The target is the copper chaperone PCu(A)C from Actinomycetota.

Target sequence: MDIDVMLCDHAQVLQGKLFISGAGIDLVTLPAGAQPPYPVTFSVAGIIRVPWTATNSEHLLAFRLITEDGRDPLIAGPIPGDGVEAKLGGEMRFNVGRPPQLASGDEQLVPFSFTFNTLPLMEGGRFALAFELDGTEVRRLKVTVVVPSVTIQGP

Starting minibinder: GRALSDEASVTLIAAGSSVEVSFWLEAPDGSLLLSASVTVQLDDDDDDDEADYRIRFSYILDDDGDVEAEAEVVRR

This is the structural model for those sequences.
């Protein structure tokens, strides 16, 4: 069992098909002079490839946002202006049935999407989304958040 | 308070198929700052072989540091 994933501006699944807009994201760039917490928005679009032998059993897709060094990101905490290093992620626990027409050599495709809306990151930098299937890491997506500097030059 | 929202989108294809979706934020001491989950299942007596689900998570971090989380399932 394996996945295909990408970063995009938006994605949704409709009628068993994955609709993706704004793929090809290099960077998530915030407005110049932005102050933390930075509202970071992006989407993940993906497809799980489920072989016949993996049907009718429970599986777990999990993902976690980490720094490129593998540390937990600094997220806005309950105290205004303060941050908490925290494990941020999500999971999809799924069981794919076996329709009578499915042959033993066939794969089923399970499209999915996740949208992170207005994640309150306290720092920019290089991050990764790490994806696991049944406890094994299978993919990483790079997420780079750029906080442009504001150069102040007085007369 | 701060408010967040996250969204998942999936299609269940076969009768009896199910999915549970959750999002979390866990503090270094192991406490959950934010956690919500929802299970969706394709009904066996539905006249559709598949159904589309959109799952919206809404989170509110209040001034005391408590997190309230809600999940809403929208079927097509």
């Amino acid at each position: 069992m394996d996945i295909d994933v990408m970063l995009c501006d938006h994605a949704q699944v409709l009628q068993g098909k994955l609709f993706i807009s704004g793929a090809g994201i290099d960077l998530v760039t915030l407005p110049a002079g932005a102050q933390p917490p930075y509202p970071v928005t992006f989407s993940v679009a993906g497809i799980i490839r489920v072989p016949w032998t993996a049907t009718n059993s429970e599986h777990l897709l999990a993902f976690r946002l980490i720094t490129e060094d593998g540390r937990d990101p600094l997220i806005a905490g309950p105290i205004p202006g303060d941050g908490v290093e925290a494990k941020l992620g999500g999971e999809m626990r799924f069981n794919v049935g076996r329709p009578p027409q499915l042959a033993s050599g066939d794969e089923q495709l399970v499209p999915f999407s996740f949208t992170f809306n207005t994640l309150p990151l306290m720092e920019g930098g290089r991050f990764a989304l790490a994806f696991e299937l049944d406890g094994t890491e299978v993919r990483r997506l790079k997420v780079t958040v750029v906080v442009p500097s504001v150069t102040i030059q007085g007369p | 308070g701060r408010a967040l929202s996250d969204e998942a989108s999936v299609t269940l294809i076969a009768a009896g198929s199910s999915v549970e979706v959750s999002f979390w934020l866990e503090a270094p001491d192991g406490s959950l700052l934010l956690s919500a989950s929802v299970t969706v299942q394709l009904d066996d007596d539905d006249d559709d072989d598949e159904a589309d689900y959109r799952i919206r998570f809404s989170y509110i971090l209040d001034d005391d540091g408590d997190v309230e989380a809600e999940a809403e399932v929208v079927r097509r």

All structures and outcomes here are computed predictions, not measurements.

Problem 1. What does swapping Ser9 to Asp, in the binder's first strand, do to the starting design?

Solution. Predicted binding is stronger. Like serine, aspartate rests against target Gln12 and Val13 and hydrogen-bonds to the backbones of Val13 and Ser113. The gain may arise elsewhere: binder Arg54 and Arg76 now bond to target Gln12, and binder Ile13 meets target Val110, although binder Asp6 loses its packing on target Phe116. This variant becomes the parent, the running best on which trials build.

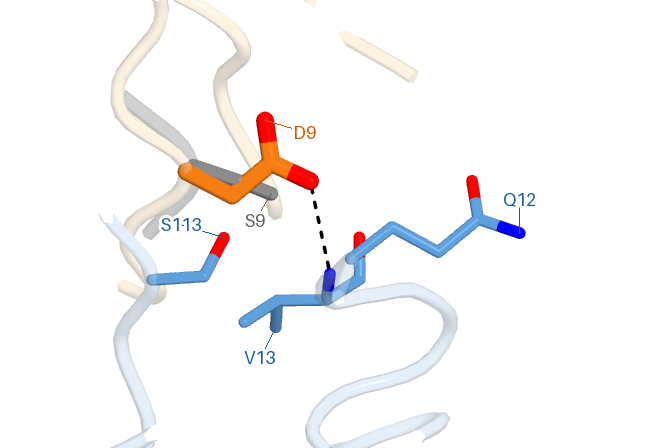
Ser9 (gray) to Asp (orange), with target Gln12, Val13 and Ser113 in blue. In every panel, a dashed line is a polar contact in that particular model; the description keeps to bonds found in a majority of the models.

Problem 2. How does Ala8 to Val, in the same strand, fare?

Solution. It scores below the parent. Alanine lies against target Phe114, whereas the variant has no reliable placement. A branched side chain may be too bulky here.

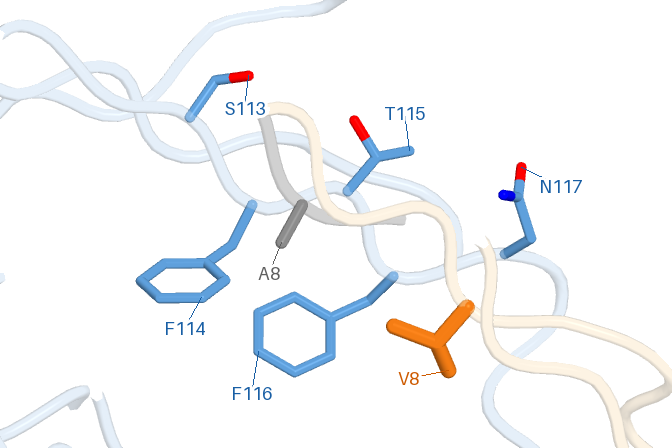
Ala8 to Val, overlaid on the parent's pose beside target Ser113 through Asn117.

Problem 3. What follows from Val19 to Tyr, Ser22 to Lys and Trp24 to His in the binder's second strand?

Solution. Predicted binding is far weaker. In the parent, Val19 contacts target Met92 and Phe94, while Ser22 and Trp24 pair backbones with target Glu91 and Gly89. The variant cannot be placed with confidence, and no single swap can be blamed.

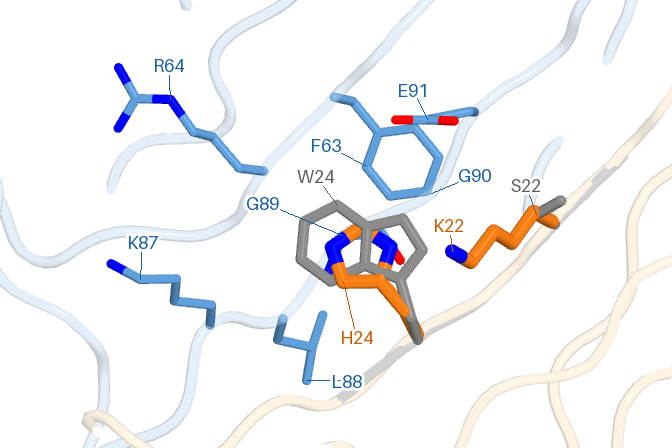
Trp24 to His and Ser22 to Lys, near target Phe63 and Lys87 through Glu91.

Problem 4. What about Ala14 to Val in a binder loop, with Val19 to Arg?

Solution. The pair underperforms badly in silico. Ala14 touched target Gly97 and Pro99, but the variant's position is uncertain. Putting arginine's charge against nonpolar target Met92 and Phe94 is a plausible cause, though the trial does not isolate it.

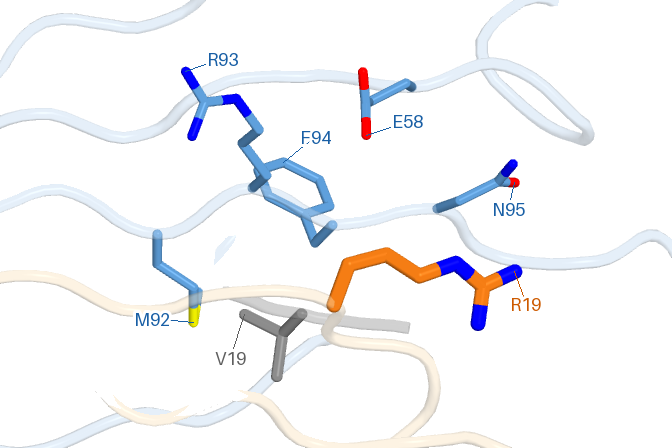
Val19 to Arg, with target Glu58 and Met92 through Asn95.

Problem 5. Do the first-strand swaps Ser5 to Asn and Asp9 to Asn help or hurt?

Solution. They are predicted to be very harmful. The original residues pair backbones with target Asn117 and Ser113, and no dependable complex emerges after the swaps. Losing Asp9's charge may matter, but so may the change at position 5.

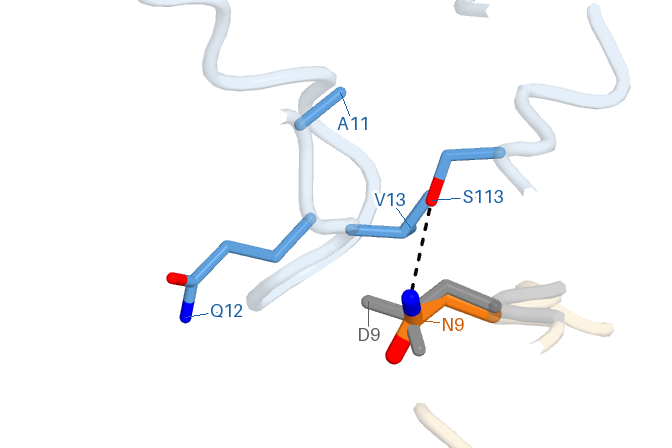
Asp9 to Asn, beside target Ala11, Gln12, Val13 and Ser113.

Problem 6. How do Asp6 to His and Val21 to Arg, in the binder's first and second strands, compare with the parent?

Solution. They score far below it. Asp6 only grazed target Thr115 through Asn117, and Val21 only brushed target Glu91, Met92 and Phe114. Such light contacts explain little, and the variant offers no trustworthy structure to inspect.

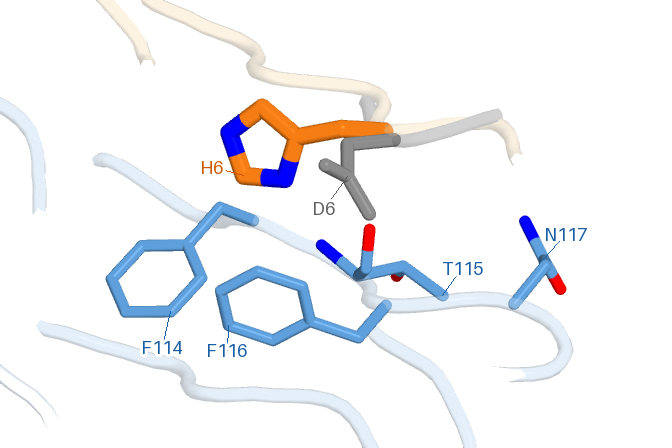
Asp6 to His, alongside target Phe114 through Asn117.

Problem 7. What is the effect of binder swaps Glu7 to Val, Glu26 to Gln and Leu61 to Phe, in strands one, two and four?

Solution. They are predicted to diminish binding sharply. The glutamates paired backbones with target Thr115 and Lys87, while Leu61 skimmed target Gly77 and Pro78. Glu26 also lay against that lysine, so lost attraction might contribute, but the variant's unresolved placement leaves the cause open.

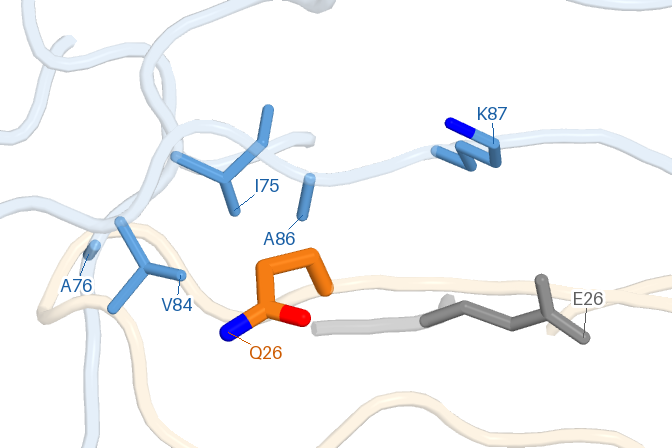
Glu26 to Gln, overlaid on the parent's pose near target Ile75, Ala86 and Lys87.

Problem 8. What happens with the binder's Val21 to Lys alone?

Solution. Predicted binding is much weaker, and no convincing complex forms. Although valine scarcely reaches target Met92 and Phe114, their nonpolar surroundings probably suit a long, charged side chain poorly. That would also fit arginine in trial 6.

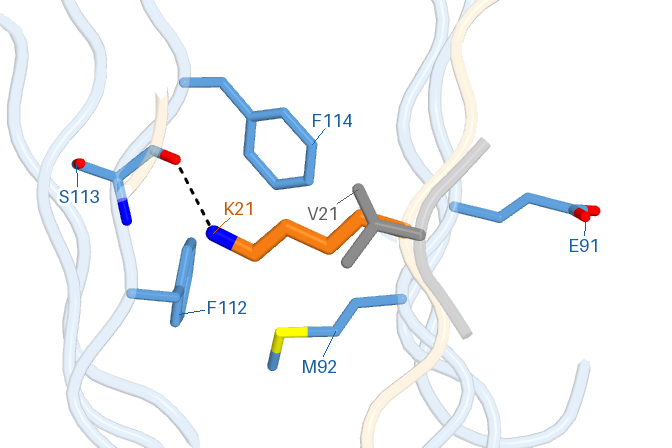
Val21 to Lys, near target Glu91, Met92, Phe112 and Phe114.

Problem 9. How does the binder respond to Glu7 to Lys with second-strand Glu20 to Gln?

Solution. It scores far below the parent. These positions paired backbones with target Thr115 and Arg93, and the new contacts cannot be established. Both swaps remove negative charge, which may matter, but their effects are inseparable.

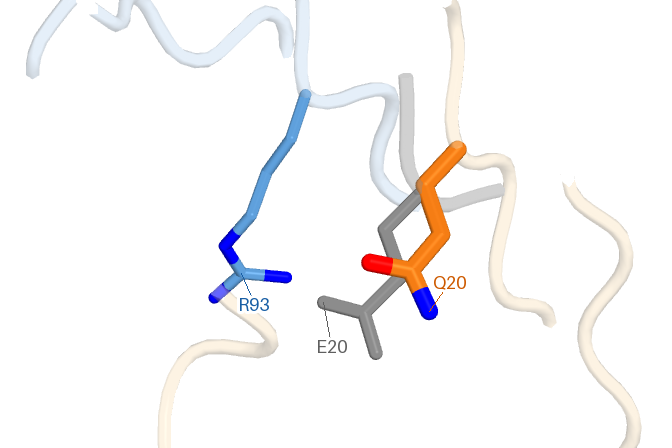
Glu20 to Gln, beside target Arg93.

Problem 10. And the binder's Glu20 to Tyr by itself?

Solution. It underperforms in silico. Tyrosine keeps the backbone bond to target Arg93 and adds packing against Glu91 and Arg93, while binder Pro28 loses target Val84. An acid may better complement the arginine, although this parent shows no salt bridge there.

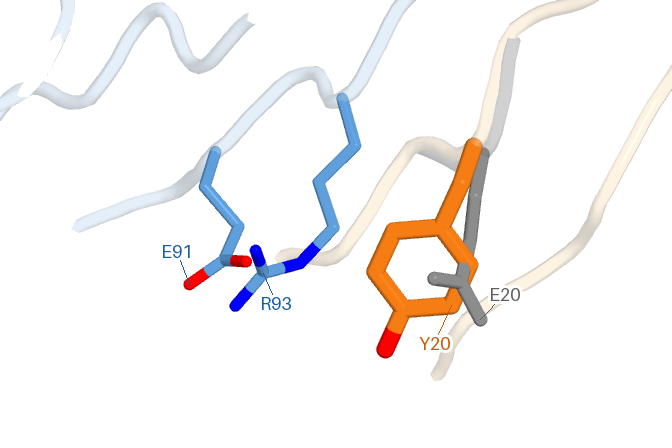
Glu20 to Tyr, with target Glu91 and Arg93.

Problem 11. What does Trp24 to Ser do in the binder's second strand?

Solution. It is predicted to diminish binding greatly, leaving the binder without a credible placement. Tryptophan covered target Gly89 and Gly90. Glycines leave backbone exposed for a broad ring to lie on, and serine is probably too small to substitute.

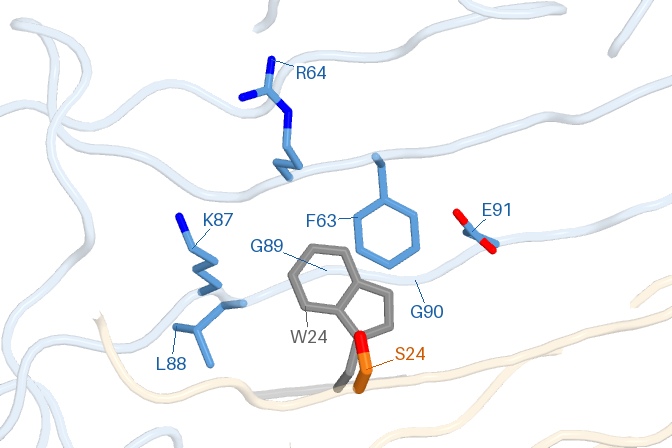
Trp24 to Ser, near target Phe63, Gly89, Gly90 and Glu91.

Problem 12. Where does Ser18 to Leu, in that same strand, leave the design?

Solution. It scores below the parent. The backbone bond to target Asn95 survives, but leucine gains no packing. Binder Ala14 and Pro28 also lose contact with target Pro99 and Val84 respectively, perhaps reflecting a shifted fit.

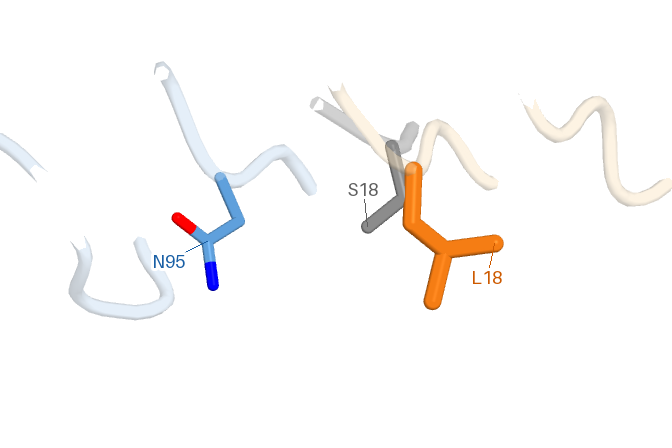
Ser18 to Leu, beside target Asn95.

Problem 13. What comes of Ala14 to Asn and Pro28 to Asp in binder loops, plus second-strand Ser17 to Asp?

Solution. The combination outperforms the parent in silico and replaces it. Asn14 stays against target Gly97 and Pro99, adding hydrogen bonds to the Gly97 backbone and Gln108. Binder Asp17 keeps its bond to target Gly97 and now touches Val96.

Binder Asp28 gives up proline's contact with target Val84 but forms a salt bridge with Lys87 and a backbone bond with Glu85, possibly using the amide hydrogen that proline lacks. It also sits near the like charges of target Asp72 and Glu85. Any of the swaps could account for the gain.

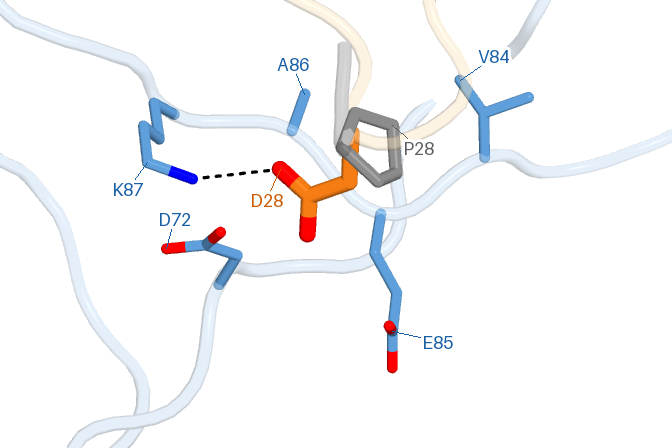
Pro28 to Asp, among target Asp72, Val84, Glu85 and Lys87.

Problem 14. How do Ala3 to Thr and Asp6 to Val fare in the binder's first strand?

Solution. They are predicted to boost binding, and both join the parent. Position 3, previously without a steady partner, gains a backbone hydrogen bond to target Thr118. Val6 packs against target Phe116, plausibly suiting that ring better than aspartate, which hardly reached it. Binder Leu4, Val10 and Ile13 gain nonpolar contacts, while binder Phe23 leaves target Phe63, Phe114 and Phe116. Neither swap can be credited alone.

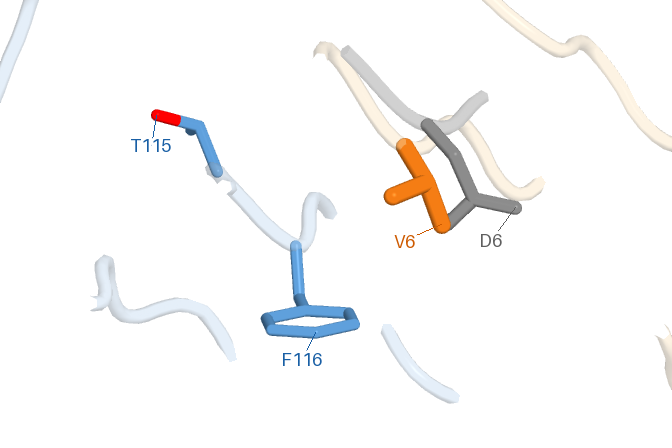
Asp6 to Val, with target Thr115 and Phe116.

Problem 15. What results from the binder swaps Glu20 to Ala, Asp28 to Gly and fourth-strand Tyr59 to Ser?

Solution. Predicted binding is weaker. Positions 20 and 28 keep their backbone bonds but lose salt bridges to target Arg93 and Lys87, a likely cost. Position 59 has no lasting target contact either way, though an effect on the binder's fold remains possible.

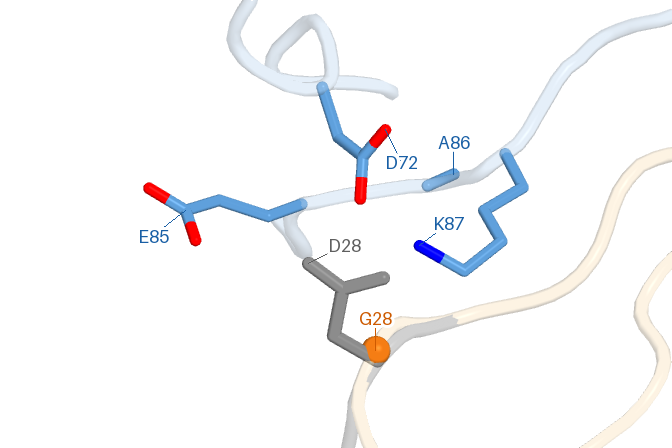
Asp28 to Gly, near target Asp72, Glu85, Ala86 and Lys87.

Problem 16. What do Ser5 to Asp, Ser31 to Thr in a loop and Asp52 to Val in the fourth strand do to the binder?

Solution. Together they are predicted to be harmless, scoring about level with the parent, which is retained. Asp5 keeps backbone pairing with target Asn117 but loses serine's additional bond, and Thr31 loosens from target Pro78. Val52 trades contacts with target Leu14, Gln15 and Gly16 for Val13. Gains elsewhere, including binder Phe23 against target Phe116, may offset the losses.

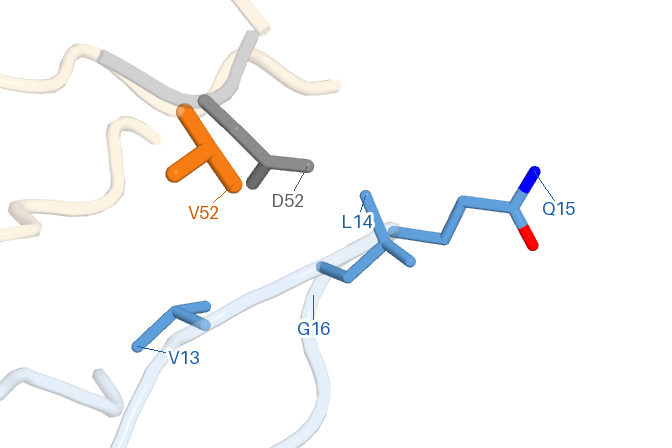
Asp52 to Val, alongside target Val13 through Gly16.

The best design comes from trial 14 and scores far above the start. It carries Ala3 to Thr, Asp6 to Val, Ser9 to Asp, Ala14 to Asn, Ser17 to Asp and Pro28 to Asp.

Final sequence: GRTLSVEADVTLINAGDSVEVSFWLEADDGSLLLSASVTVQLDDDDDDDEADYRIRFSYILDDDGDVEAEAEVVRR

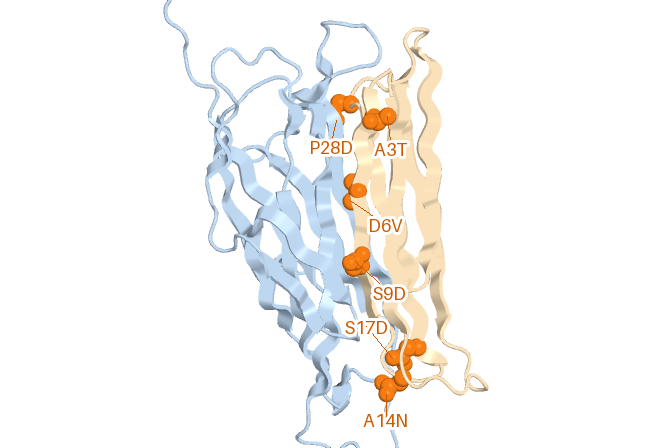
The final complex, with the target pale blue, the binder pale orange and the changed side chains as orange spheres.

The predictions favor a binder whose first two strands pair backbones with the target along Ser113 through Asn117 and Lys87 through Asn95. On the binder, they favor compact nonpolar residues: Ala8 against target Phe114, Val21 near target Met92 and, on evidence from combined swaps, Val6 against target Phe116 and Val19 against target Phe94. Binder position 24 suits a broad ring over target Gly89 and Gly90, and positions 9 and 20 suit acids, the latter facing target Arg93. The binder's polar Asn14, Asp17 and Asp28 are favored as a group.

The predictions argue against a long positive side chain at binder position 21, branching at 8, leucine at 18, shrinking Trp24 or giving up the acid at 20, even for extra packing.